# Fitting an antibody to the RecR Toprim domain

A protein surface that mixes hydrophobic side chains, charges and exposed backbone poses a chemical problem: a binder must cover the greasy parts without stranding polar groups away from water. Here that surface belongs to the Toprim domain of recombination protein RecR from Brachyspira hyodysenteriae, and the binder is an antibody Fv. All structures and effects on binding are computed predictions, not measurements.

Target sequence: NKICIVESYPDMLAIEKTEEYNGVYHILGGLISPLKGIGISDIRIKELIERVNNNSIEEIMIAFSASLEADTTASYIYKTLKDNNFNGRITRITYGIS

Starting design: VH: QVQLVQSGAEVKKPGSSVKVSCKASGYTFTKYYISWVRQAPGQGLEYLGIIDPKSGSTNYNEKFKGRVTITADKSTSTAYMELSSLRSEDTAVYYCARQPFGYSSTSYDKDVWGQGTMVTVSS VL: DVVMTQSPLSLPVTLGQPASISCRSSQSVDEDFPFNDLYWFQQRPGQSPRRLIYKVSNRDSGVPDRFSGSGSGTDFTLKISRVEAEDVGVYYCMQKFGVTRTFGQGTKLEIK

Here is the predicted structure of the unmutated complex.
């Protein structure tokens, strides 16, 4: 079982158009951004953790654009999953390969 | 020629602030982060923080939160680091450096550092 | 918080002989999560730092092949196969973890 975490619905559609991914998606709904006033509770990180806890997930792929907000959010998700005892694979798409 | 050119040396009194500039040339300013690193005399390198010049988003070393402010001016391709409430232990050479975005086509492009700015804090 | 520990802190070396610098991290470099990365920097006397190695073992362009990086997990090594006079300076490891960056204390390489 695989989950691909994306920031938004258009990002999911872009990955679907490649026809190279066969798992499910988690649409986060934003990125952590102190500048924009977007904190952890404003995006669907809690729901992600619940979903991982309630399912047999083997791999989590993080598919964000290149930005400081994306790097920050990806690091937070990684740390939170490890603190939640997730033992599967966590990867991130290398930006610039679409 | 990719360059980062920093403002000149400064002598400051304790309790004051300093603002160091870092002017970028020879590349697209908004395609790379700018980070700031300092080095006290005879000491090692210490990371202060980073800015994404496109959005203005920043991240700071926890040790310096509340005292350091990093900004960028896209129109002049210049980043700034301001350190407030200066103490004698803030005496150091301050460097800016161009940093690649994490998962982008620039991820491992050549690093580029400014020449350094000596900030001396004394009464 | 990531802590990077270098050894030795001072490294006198005879010209033409090998040199080896160790770096240990409190945070493992995760080979499956590529924004968690380990770098080596050189700072020659009076100069700004210069990146030598990225992604544990990859030399930057213009870095002589006598420099090599290796390691995994929490333990990493920078080797210089034959030290030359121009190699004098201070060497730093650095771990990038997401948006944070932590340098080791530095290793001063000198010709004895």
């Amino acid at each position: 079982n695989k989950i691909c975490i994306v920031e938004s619905y258009p990002d999911m559609l872009a990955i679907e158009k490649t026809e190279e991914y066969n798992g499910v998606y988690h649409i986060l709904g934003g990125l952590i951004s102190p500048l924009k006033g977007i904190g952890i509770s404003d995006i669907r990180i809690k729901e992600l953790i619940e979903r991982v806890n309630n399912n047999s997930i083997e791999e989590i792929m993080i598919a964000f654009s290149a930005s400081l907000e994306a790097d920050t959010t990806a690091s937070y998700i990684y740390k939170t999953l490890k603190d939640n005892n997730f033992n599967g694979r966590i990867t991130r798409i290398t930006y610039g390969i679409s | 020629q990719v360059q980062l050119v920093q403002s000149g040396a400064e002598v400051k009194k304790p309790g004051s602030s300093v603002k160091v500039s870092c002017k970028a040339s020879g590349y697209t300013f908004t395609k790379y982060y700018i980070s700031w690193v300092r080095q006290a005399p005879g000491q090692g390198l210490e990371y202060l923080g980073i800015i994404d010049p496109k959005s203005g988003s920043t991240n700071y070393n926890e040790k310096f939160k509340g005292r350091v402010t990093i900004t960028a001016d896209k129109s002049t391709s210049t980043a700034y680091m301001e350190l407030s409430s200066l103490r004698s232990e803030d005496t150091a050479v301050y460097y800016c450096a161009r940093q690649p975005f994490g998962y982008s086509s620039t991820s491992y492009d050549k690093d580029v550092w400014g020449q350094g700015t000596m900030v001396t804090v004394s009464s | 918080d990531v802590v990077m520990t270098q050894s030795p802190l001072s490294l006198p070396v005879t010209l033409g002989q090998p040199a080896s610098i160790s770096c240990r991290s409190s945070q493992s470099v995760d080979e499956d999560f590529p924004f968690n990365d380990l770098y080596w920097f050189q700072q020659r006397p009076g100069q700004s730092p210069r990146r030598l190695i990225y992604k544990v073992s990859n030399r930057d362009s213009g870095v002589p092949d006598r420099f090599s990086g290796s390691g995994s997990g929490t333990d990493f090594t920078l080797k210089i196969s034959r030290v030359e006079a121009e190699d004098v300076g201070v060497y730093y490891c650095m771990q990038k973890f997401g948006v944070t960056r932590t340098f080791g204390q530095g290793t001063k390489l000198e010709i004895k």

Numbering runs sequentially along each chain, and binder residues are marked heavy or light. Initially, the heavy chain's binding loops (CDRs) gather around target Ala66, Ser67 and Leu68, where a loop enters a helix. The light chain covers more of that helix, including target Tyr78, and a nearby strand. Each variant is made from, and compared with, the best design so far.

## Heavy p.Asp52Val

Problem: What happens when a CDR-H2 aspartate becomes a branched, nonpolar valine?

Solution: The result is a large predicted loss. Heavy Asp52 rests against target Leu68 and hydrogen-bonds to its backbone. Valine's side chain cannot make that bond, a plausible cause, although the variant has no reliable pose to inspect.

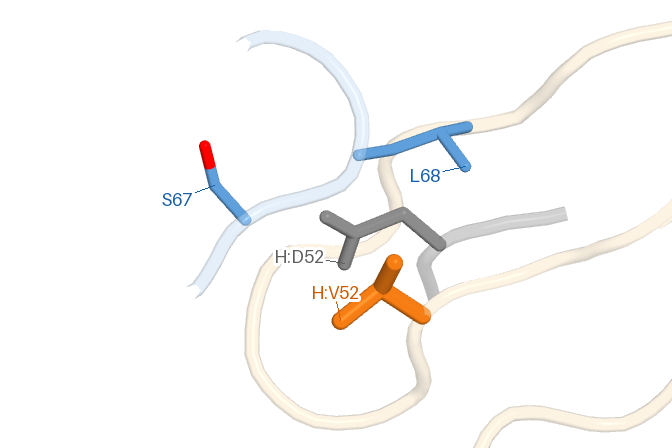
Heavy p.Asp52Val beside target Ser67 and Leu68, with the old side chain gray, the new one orange and target residues blue. These views use one predicted model apiece and draw its polar contacts as dashes; only those that persist from model to model count as bonds in the text.

## Heavy p.Tyr33His

Problem: How does histidine compare with tyrosine in CDR-H1?

Solution: It is predicted to be deleterious. Heavy Tyr33 lies against target Ser67 and Leu68, hydrogen-bonding to their backbones and to target Asp71. Histidine keeps only the Leu68 packing. Heavy Asp52 also loses its hydrogen bond, and heavy Phe101 leaves target Ala66. The smaller, more polar ring may fill this space poorly.

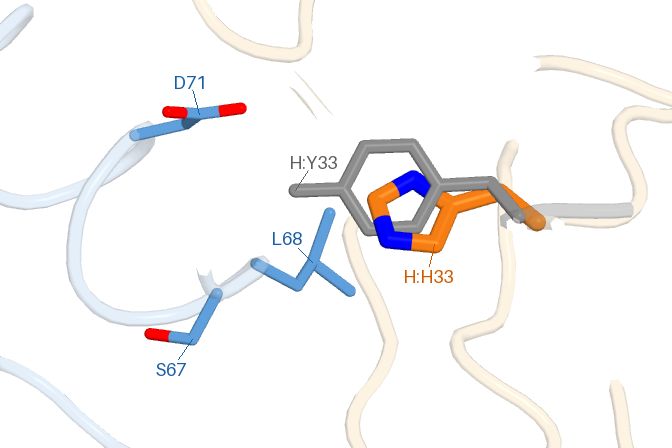
Heavy p.Tyr33His with target Ser67, Leu68 and Asp71.

## Heavy p.Tyr33Trp

Problem: What does tryptophan do at the same position?

Solution: It also brings a predicted loss. Tryptophan still touches target Ser67 and Leu68, without tyrosine's hydrogen bonds. Heavy Asp52 loses its bond, heavy Phe101 leaves target Ala66, and light Val99 leaves target Leu68, suggesting that the bulkier ring disturbs its neighbors.

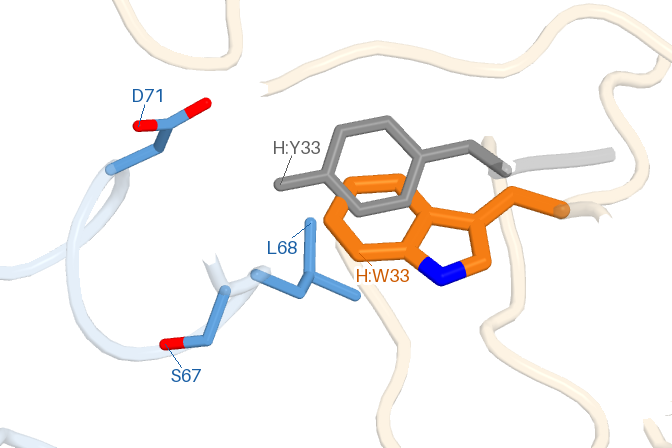
Heavy p.Tyr33Trp with target Ser67, Leu68 and Asp71.

## Heavy p.Tyr33Phe

Problem: What follows from removing only this tyrosine's hydroxyl?

Solution: The replacement is predicted to be neutral. Phenylalanine gives up the hydrogen bonds but fits against target Ser67, Leu68 and Asp71. Alongside histidine and tryptophan, this suggests that the six-membered ring's fit matters more than the hydroxyl. Tyrosine stays.

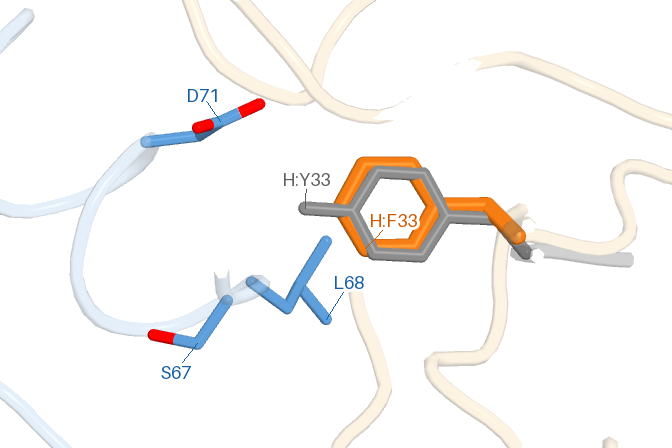
Heavy p.Tyr33Phe with target Ser67, Leu68 and Asp71.

## Heavy p.Phe101Lys

Problem: How does a flexible, charged lysine fare in place of a CDR-H3 phenylalanine?

Solution: It yields a predicted gain and is carried forward. Both side chains contact target Ala66, so the contacts do not explain the difference. Lysine may supply enough hydrocarbon for this small partner while tolerating solvent better.

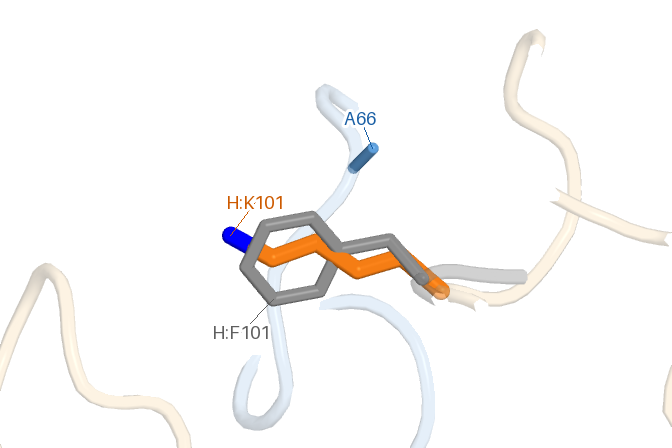
Heavy p.Phe101Lys beside target Ala66.

## Heavy p.Asp52Phe

Problem: What if the CDR-H2 aspartate becomes aromatic?

Solution: This is predicted to be strongly deleterious, and no dependable pose emerges. Like valine, phenylalanine cannot reproduce aspartate's hydrogen bond to the target Leu68 backbone. Extra hydrophobic surface apparently does not compensate.

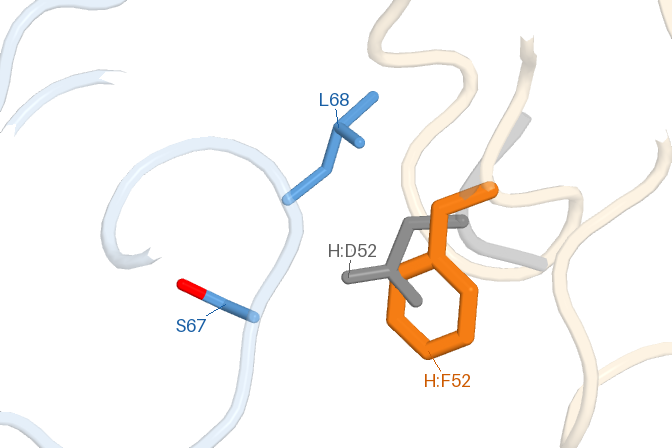
Heavy p.Asp52Phe with target Ser67 and Leu68.

## Light p.Gly98Tyr

Problem: What comes of placing tyrosine at a CDR-L3 glycine?

Solution: A loss is predicted. Glycine only grazes target Asp71 and Ser75. Tyrosine settles against Ser75, but light Phe35 loses contact with target Asp71, and light Val99 with target Thr72. The added ring may crowd the packing along this helix.

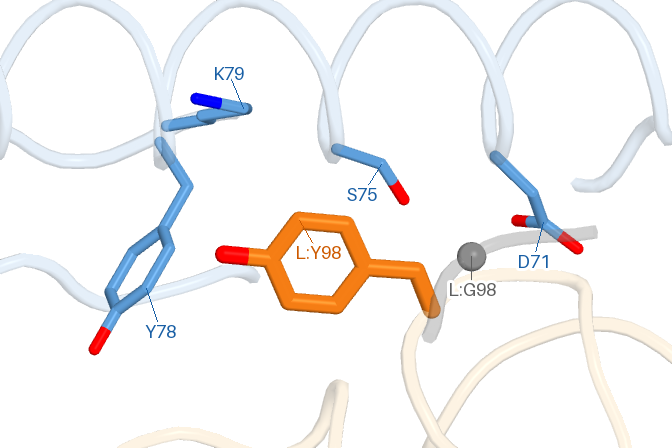
Light p.Gly98Tyr with target Asp71, Ser75, Tyr78 and Lys79.

## Heavy p.Thr58Leu

Problem: How does the design respond to leucine at this CDR-H2 threonine?

Solution: Leucine is predicted to be deleterious. Either residue merely brushes target Leu68, yet the hydrogen bonds from heavy Tyr33 to target Asp71 and from heavy Asp52 to the Leu68 backbone disappear. Light Val99 also leaves target Thr72. Threonine may help shape the loop that positions other residues.

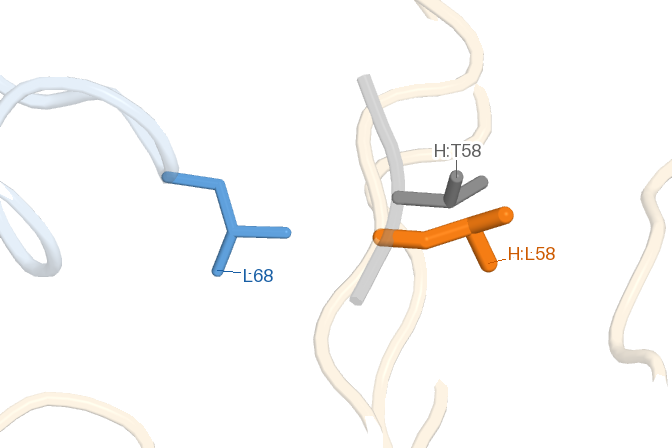
Heavy p.Thr58Leu near target Leu68.

## Heavy p.Lys101Trp + p.Gly102Lys + p.Tyr103Ile + light p.Val99Leu

Problem: What is the effect of rewriting part of CDR-H3 while lengthening a CDR-L3 side chain?

Solution: The combination gives a predicted loss. Heavy Lys101 contacts target Ala66, heavy Gly102 skims it, and heavy Tyr103 meets target Arg92; none of their replacements holds a steady contact. Light Leu99 retains valine's partners, target Leu68, Asp71 and Thr72. Although the light chain gains contacts with target Thr91 and Tyr78, the disengaged CDR-H3 probably costs more. No single replacement can be blamed.

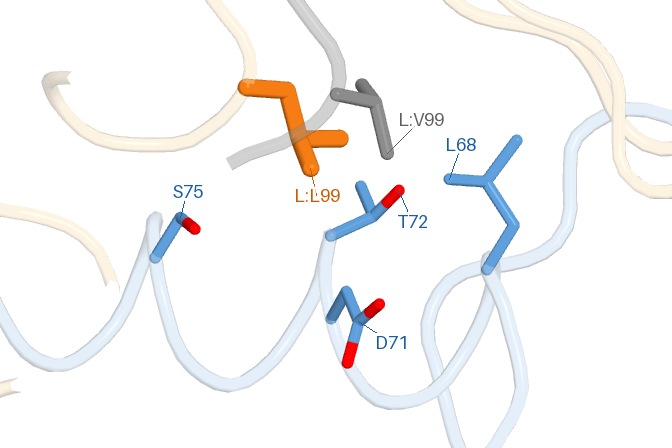
Light p.Val99Leu with target Leu68, Asp71, Thr72 and Ser75.

## Heavy p.Tyr33Pro + p.Ser57Thr + p.Asn59Val + light p.Phe97Gln

Problem: How do these simultaneous replacements in CDR-H1, CDR-H2 and CDR-L3 fare?

Solution: They produce a large predicted loss, with no trustworthy pose. Beforehand, the three heavy residues surround target Leu68, heavy Ser57 hydrogen-bonds to target Glu69, and light Phe97 meets target Tyr78. Proline is a reasonable suspect because it removes the heavy Tyr33 ring and constrains the backbone, but its effect is not isolated.

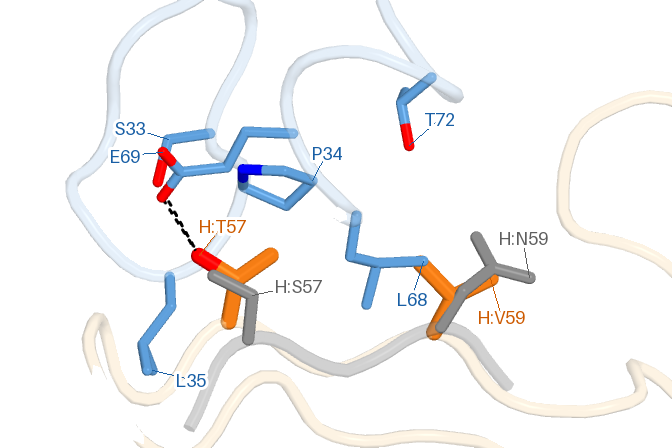
Heavy p.Ser57Thr + p.Asn59Val with target Leu35, Leu68, Glu69 and Thr72.

## Heavy p.Tyr103Pro

Problem: What does proline do in place of this CDR-H3 tyrosine?

Solution: Predicted binding is essentially unchanged, and tyrosine is retained. Proline preserves the packing against target Arg92 and adds target Thr94, while light Phe33 picks up target Ser75. In this design, reaching the strand does not seem to require an aromatic ring.

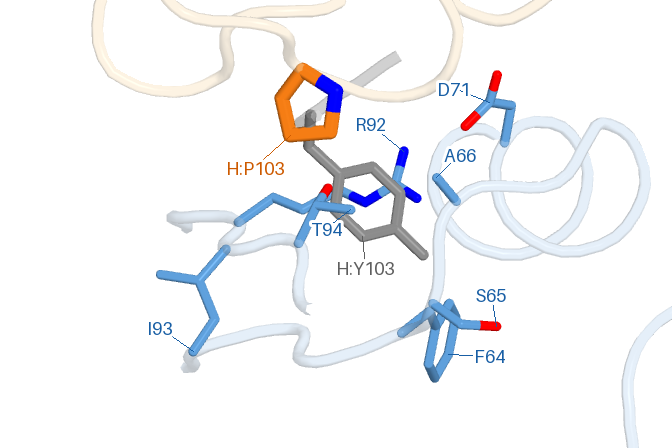
Heavy p.Tyr103Pro with target Ala66, Asp71, Arg92 and Thr94.

## Heavy p.Lys31Asp

Problem: What happens when a CDR-H1 charge switches from positive to negative?

Solution: The switch is predicted to be beneficial and joins the best design so far. Neither residue touches the target consistently, but the heavy Tyr103 backbone gains a hydrogen bond to target Thr94. The effect appears indirect, perhaps through electrostatics or loop positioning.

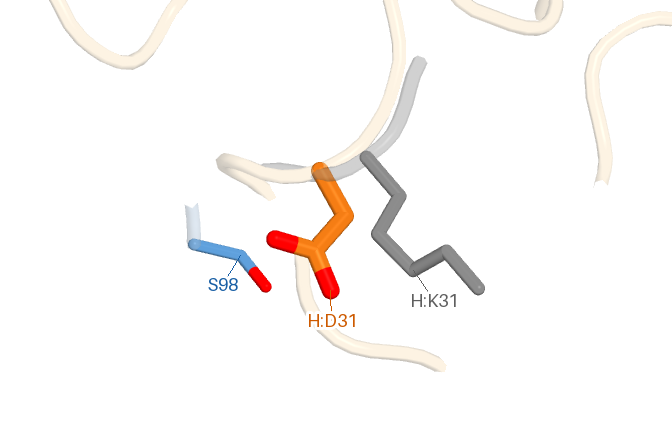
Heavy p.Lys31Asp with target Ser98.

## Light p.Asn36Leu

Problem: How does exchanging a CDR-L1 amide for a similarly sized hydrocarbon turn out?

Solution: It is a predicted loss. Asparagine has no persistent contact here, whereas leucine reaches target Tyr78. Heavy Tyr103 gains packing and a hydrogen bond with target Asp71 but loses its backbone bond to target Thr94, and light Phe97 gains target Ser75. The contacts do not readily explain the outcome: touching more of the target need not help.

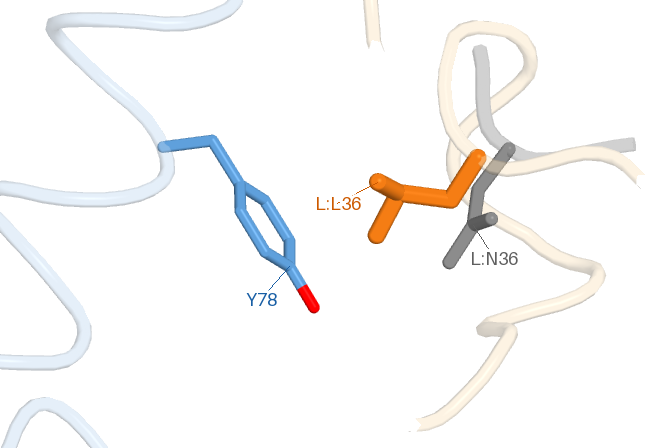
Light p.Asn36Leu beside target Tyr78.

## Heavy p.Tyr33Phe + p.Ile50Val + p.Ser57Phe + light p.Phe97Tyr

Problem: What results from resizing two CDR-H2 residues while removing a hydroxyl in CDR-H1 and adding one in CDR-L3?

Solution: Together they are predicted to be deleterious. Heavy Val50 still meets target Leu68, and light Tyr97 still meets target Tyr78. Heavy Phe33 keeps its packing without hydrogen bonds. Heavy Phe57 trades serine's bond to target Glu69 for broader contact with target Pro34, Leu35, Leu68, Glu69 and Thr72. Covering acidic groups while removing their partners may be costly, though individual contributions are unresolved.

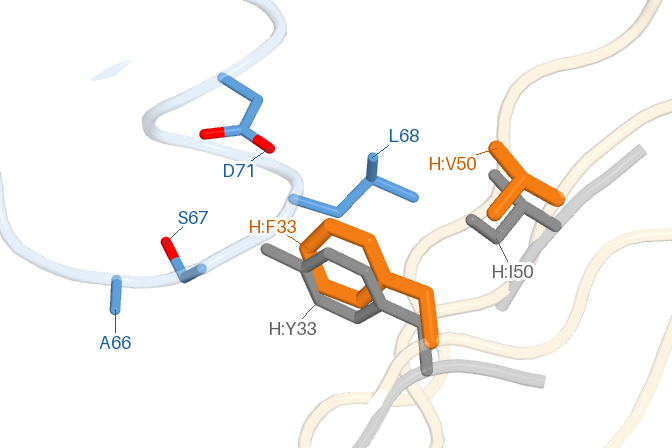
Heavy p.Tyr33Phe + p.Ile50Val with target Ala66, Ser67, Leu68 and Asp71.

## Heavy p.Asp31Gly + p.Lys54Arg + light p.Phe33Arg + p.Phe35Leu

Problem: What if two CDR-L1 rings are replaced alongside charged residues in CDR-H1 and CDR-H2?

Solution: The variant shows a predicted loss. Light Phe33 lies against target Tyr78, Ile90, Thr91 and Arg92, whereas arginine finds no lasting contact. Light Leu35 keeps target Arg92 but exchanges Ala74 and Ser75 for Tyr78. Heavy position 31 remains out of contact, and heavy position 54 stays marginal. Uncovering the hydrophobic patch between helix and strand is a likely, but unisolated, cause.

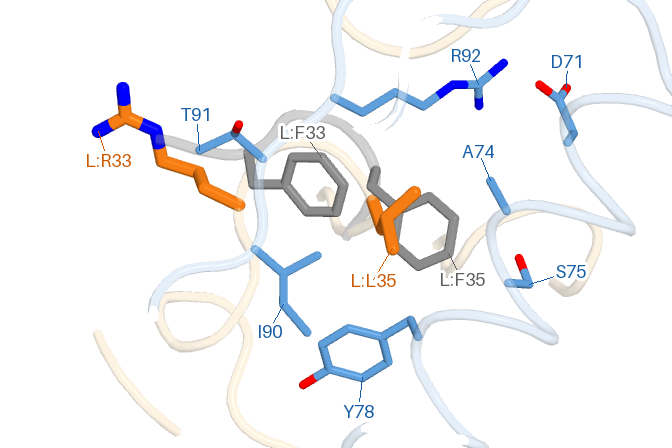
Light p.Phe33Arg + p.Phe35Leu with target Ala74, Ser75, Tyr78, Ile90 and Arg92.

## Heavy p.Ile50Pro + p.Tyr108Thr + light p.Phe35Gly + p.Phe97Gln

Problem: How does the design fare with smaller residues in CDR-H2, CDR-H3, CDR-L1 and CDR-L3?

Solution: The set is predicted to be beneficial, and all four replacements are kept. Heavy Pro50 preserves contact with target Leu68, and heavy position 108 makes no steady contact before or after. Light Gly35 gives up target Ala74, Ser75 and Arg92, while light Gln97 leaves target Tyr78 and only brushes Ser75.

Meanwhile, the heavy Gly102 backbone gains hydrogen bonds to target Asp71 and Thr94. Heavy Tyr103 loses its backbone bond to Thr94 but now bonds to the Asp71 backbone. Removing bulk may let CDR-H3 settle against the target, although the credit belongs to the set as a whole.

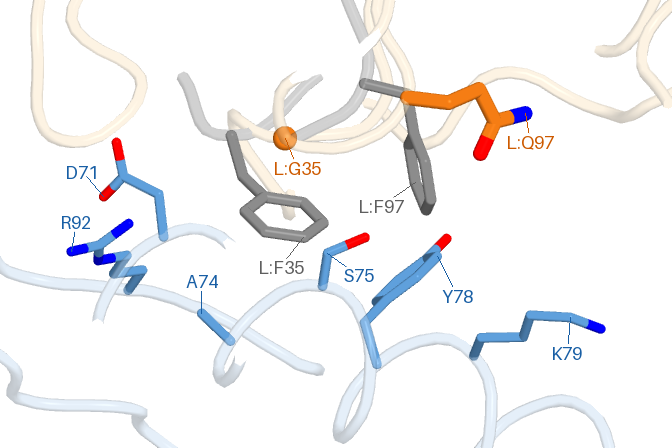
Light p.Phe35Gly + p.Phe97Gln with target Asp71, Ala74, Ser75, Tyr78 and Arg92.

## Light p.Phe33Asp

Problem: What is the effect of a short, acidic side chain at this CDR-L1 position?

Solution: A large loss is predicted. Phenylalanine spans target Tyr78, Ile90 and Thr91, but aspartate reaches only Tyr78. Light Asp32 loses its salt bridge to target Arg89, light Asp30 its packing against Tyr78, and heavy Tyr33 its packing against target Asp71. As the arginine-containing variant also suggests, this patch seems to prefer a nonpolar ring to a charge.

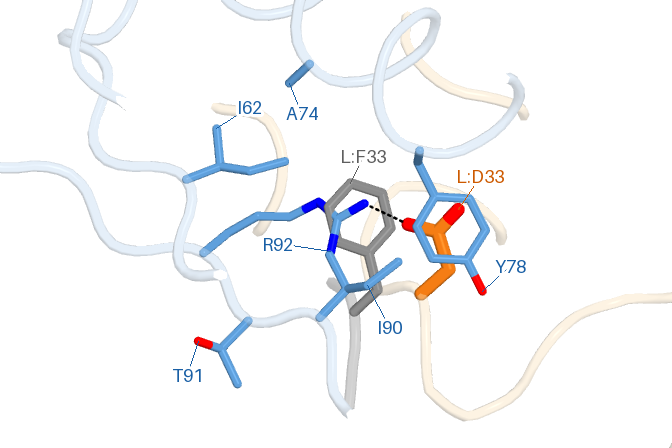
Light p.Phe33Asp with target Ile62, Tyr78, Ile90 and Thr91.

## Heavy p.Asp52Ile

Problem: With proline now nearby in CDR-H2, how does isoleucine compare with aspartate?

Solution: It is predicted to be strongly deleterious, and the variant cannot be placed reliably. Valine, phenylalanine and isoleucine differ in size, but none can make aspartate's side-chain bond to the target Leu68 backbone. That points to a need for a small polar group here.

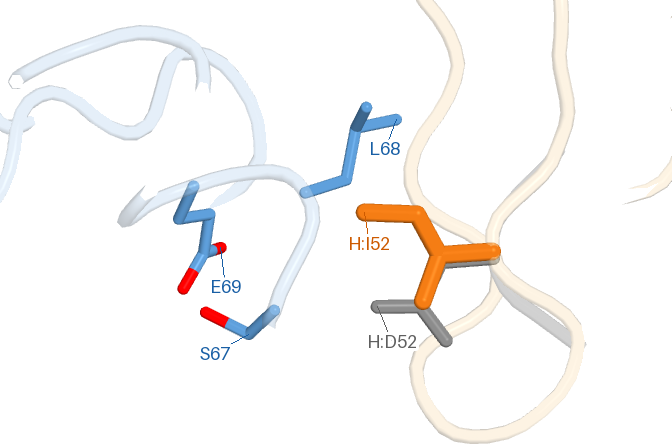
Heavy p.Asp52Ile, laid onto the earlier design's pose, with target Ser67, Leu68 and Glu69.

## The resulting design

The best design overall carries heavy p.Lys31Asp + p.Ile50Pro + p.Phe101Lys + p.Tyr108Thr + light p.Phe35Gly + p.Phe97Gln. It shows a large predicted gain over the start, with a confidently modelled interface.

Final design: VH: QVQLVQSGAEVKKPGSSVKVSCKASGYTFTDYYISWVRQAPGQGLEYLGPIDPKSGSTNYNEKFKGRVTITADKSTSTAYMELSSLRSEDTAVYYCARQPKGYSSTSTDKDVWGQGTMVTVSS VL: DVVMTQSPLSLPVTLGQPASISCRSSQSVDEDFPGNDLYWFQQRPGQSPRRLIYKVSNRDSGVPDRFSGSGSGTDFTLKISRVEAEDVGVYYCMQKQGVTRTFGQGTKLEIK

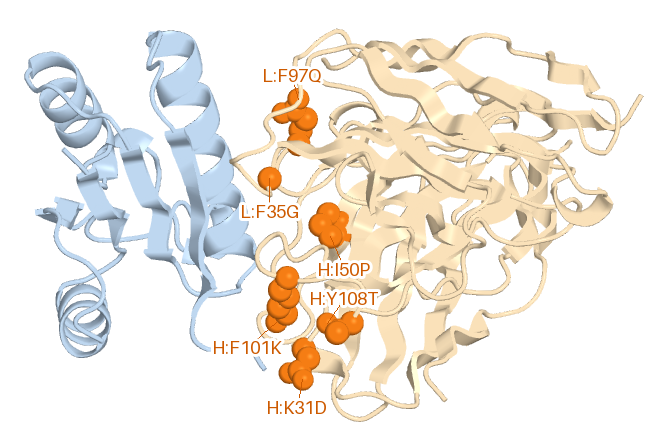
The whole final complex, with the target pale blue, the binder pale orange and side chains that differ from the start as orange spheres.

## What this target wants from a binder

The predictions favor two anchors. Around target Ser67 and Leu68, they favor aspartate at heavy 52 to bond with the backbone and a six-membered aromatic ring at heavy 33, with heavy Pro50, heavy Ser57 and light Val99 completing the packing. Across target Tyr78, Ile90 and Thr91, they favor phenylalanine at light 33. Polar contacts border that ring: light Asp30 and light Asn36 hydrogen-bond to Tyr78, and light Asp32 pairs with target Arg89.

Between the anchors, the favored CDR-H3 places heavy Lys101 against target Ala66, bonds the heavy Gly102 backbone to target Asp71 and Thr94, and lays heavy Tyr103 across helix and strand. Away from steady contact, aspartate is preferred to lysine at heavy 31, and threonine to leucine at heavy 58. The smaller residues at heavy 50 and 108 and light 35 and 97 are supported only as a group.

The predictions disfavor hydrophobic residues at heavy 52, histidine or tryptophan at heavy 33, and aspartate, probably also arginine, at light 33. They also disfavor tyrosine at light 98 and leucine at light 36, where new packing comes at the expense of existing contacts.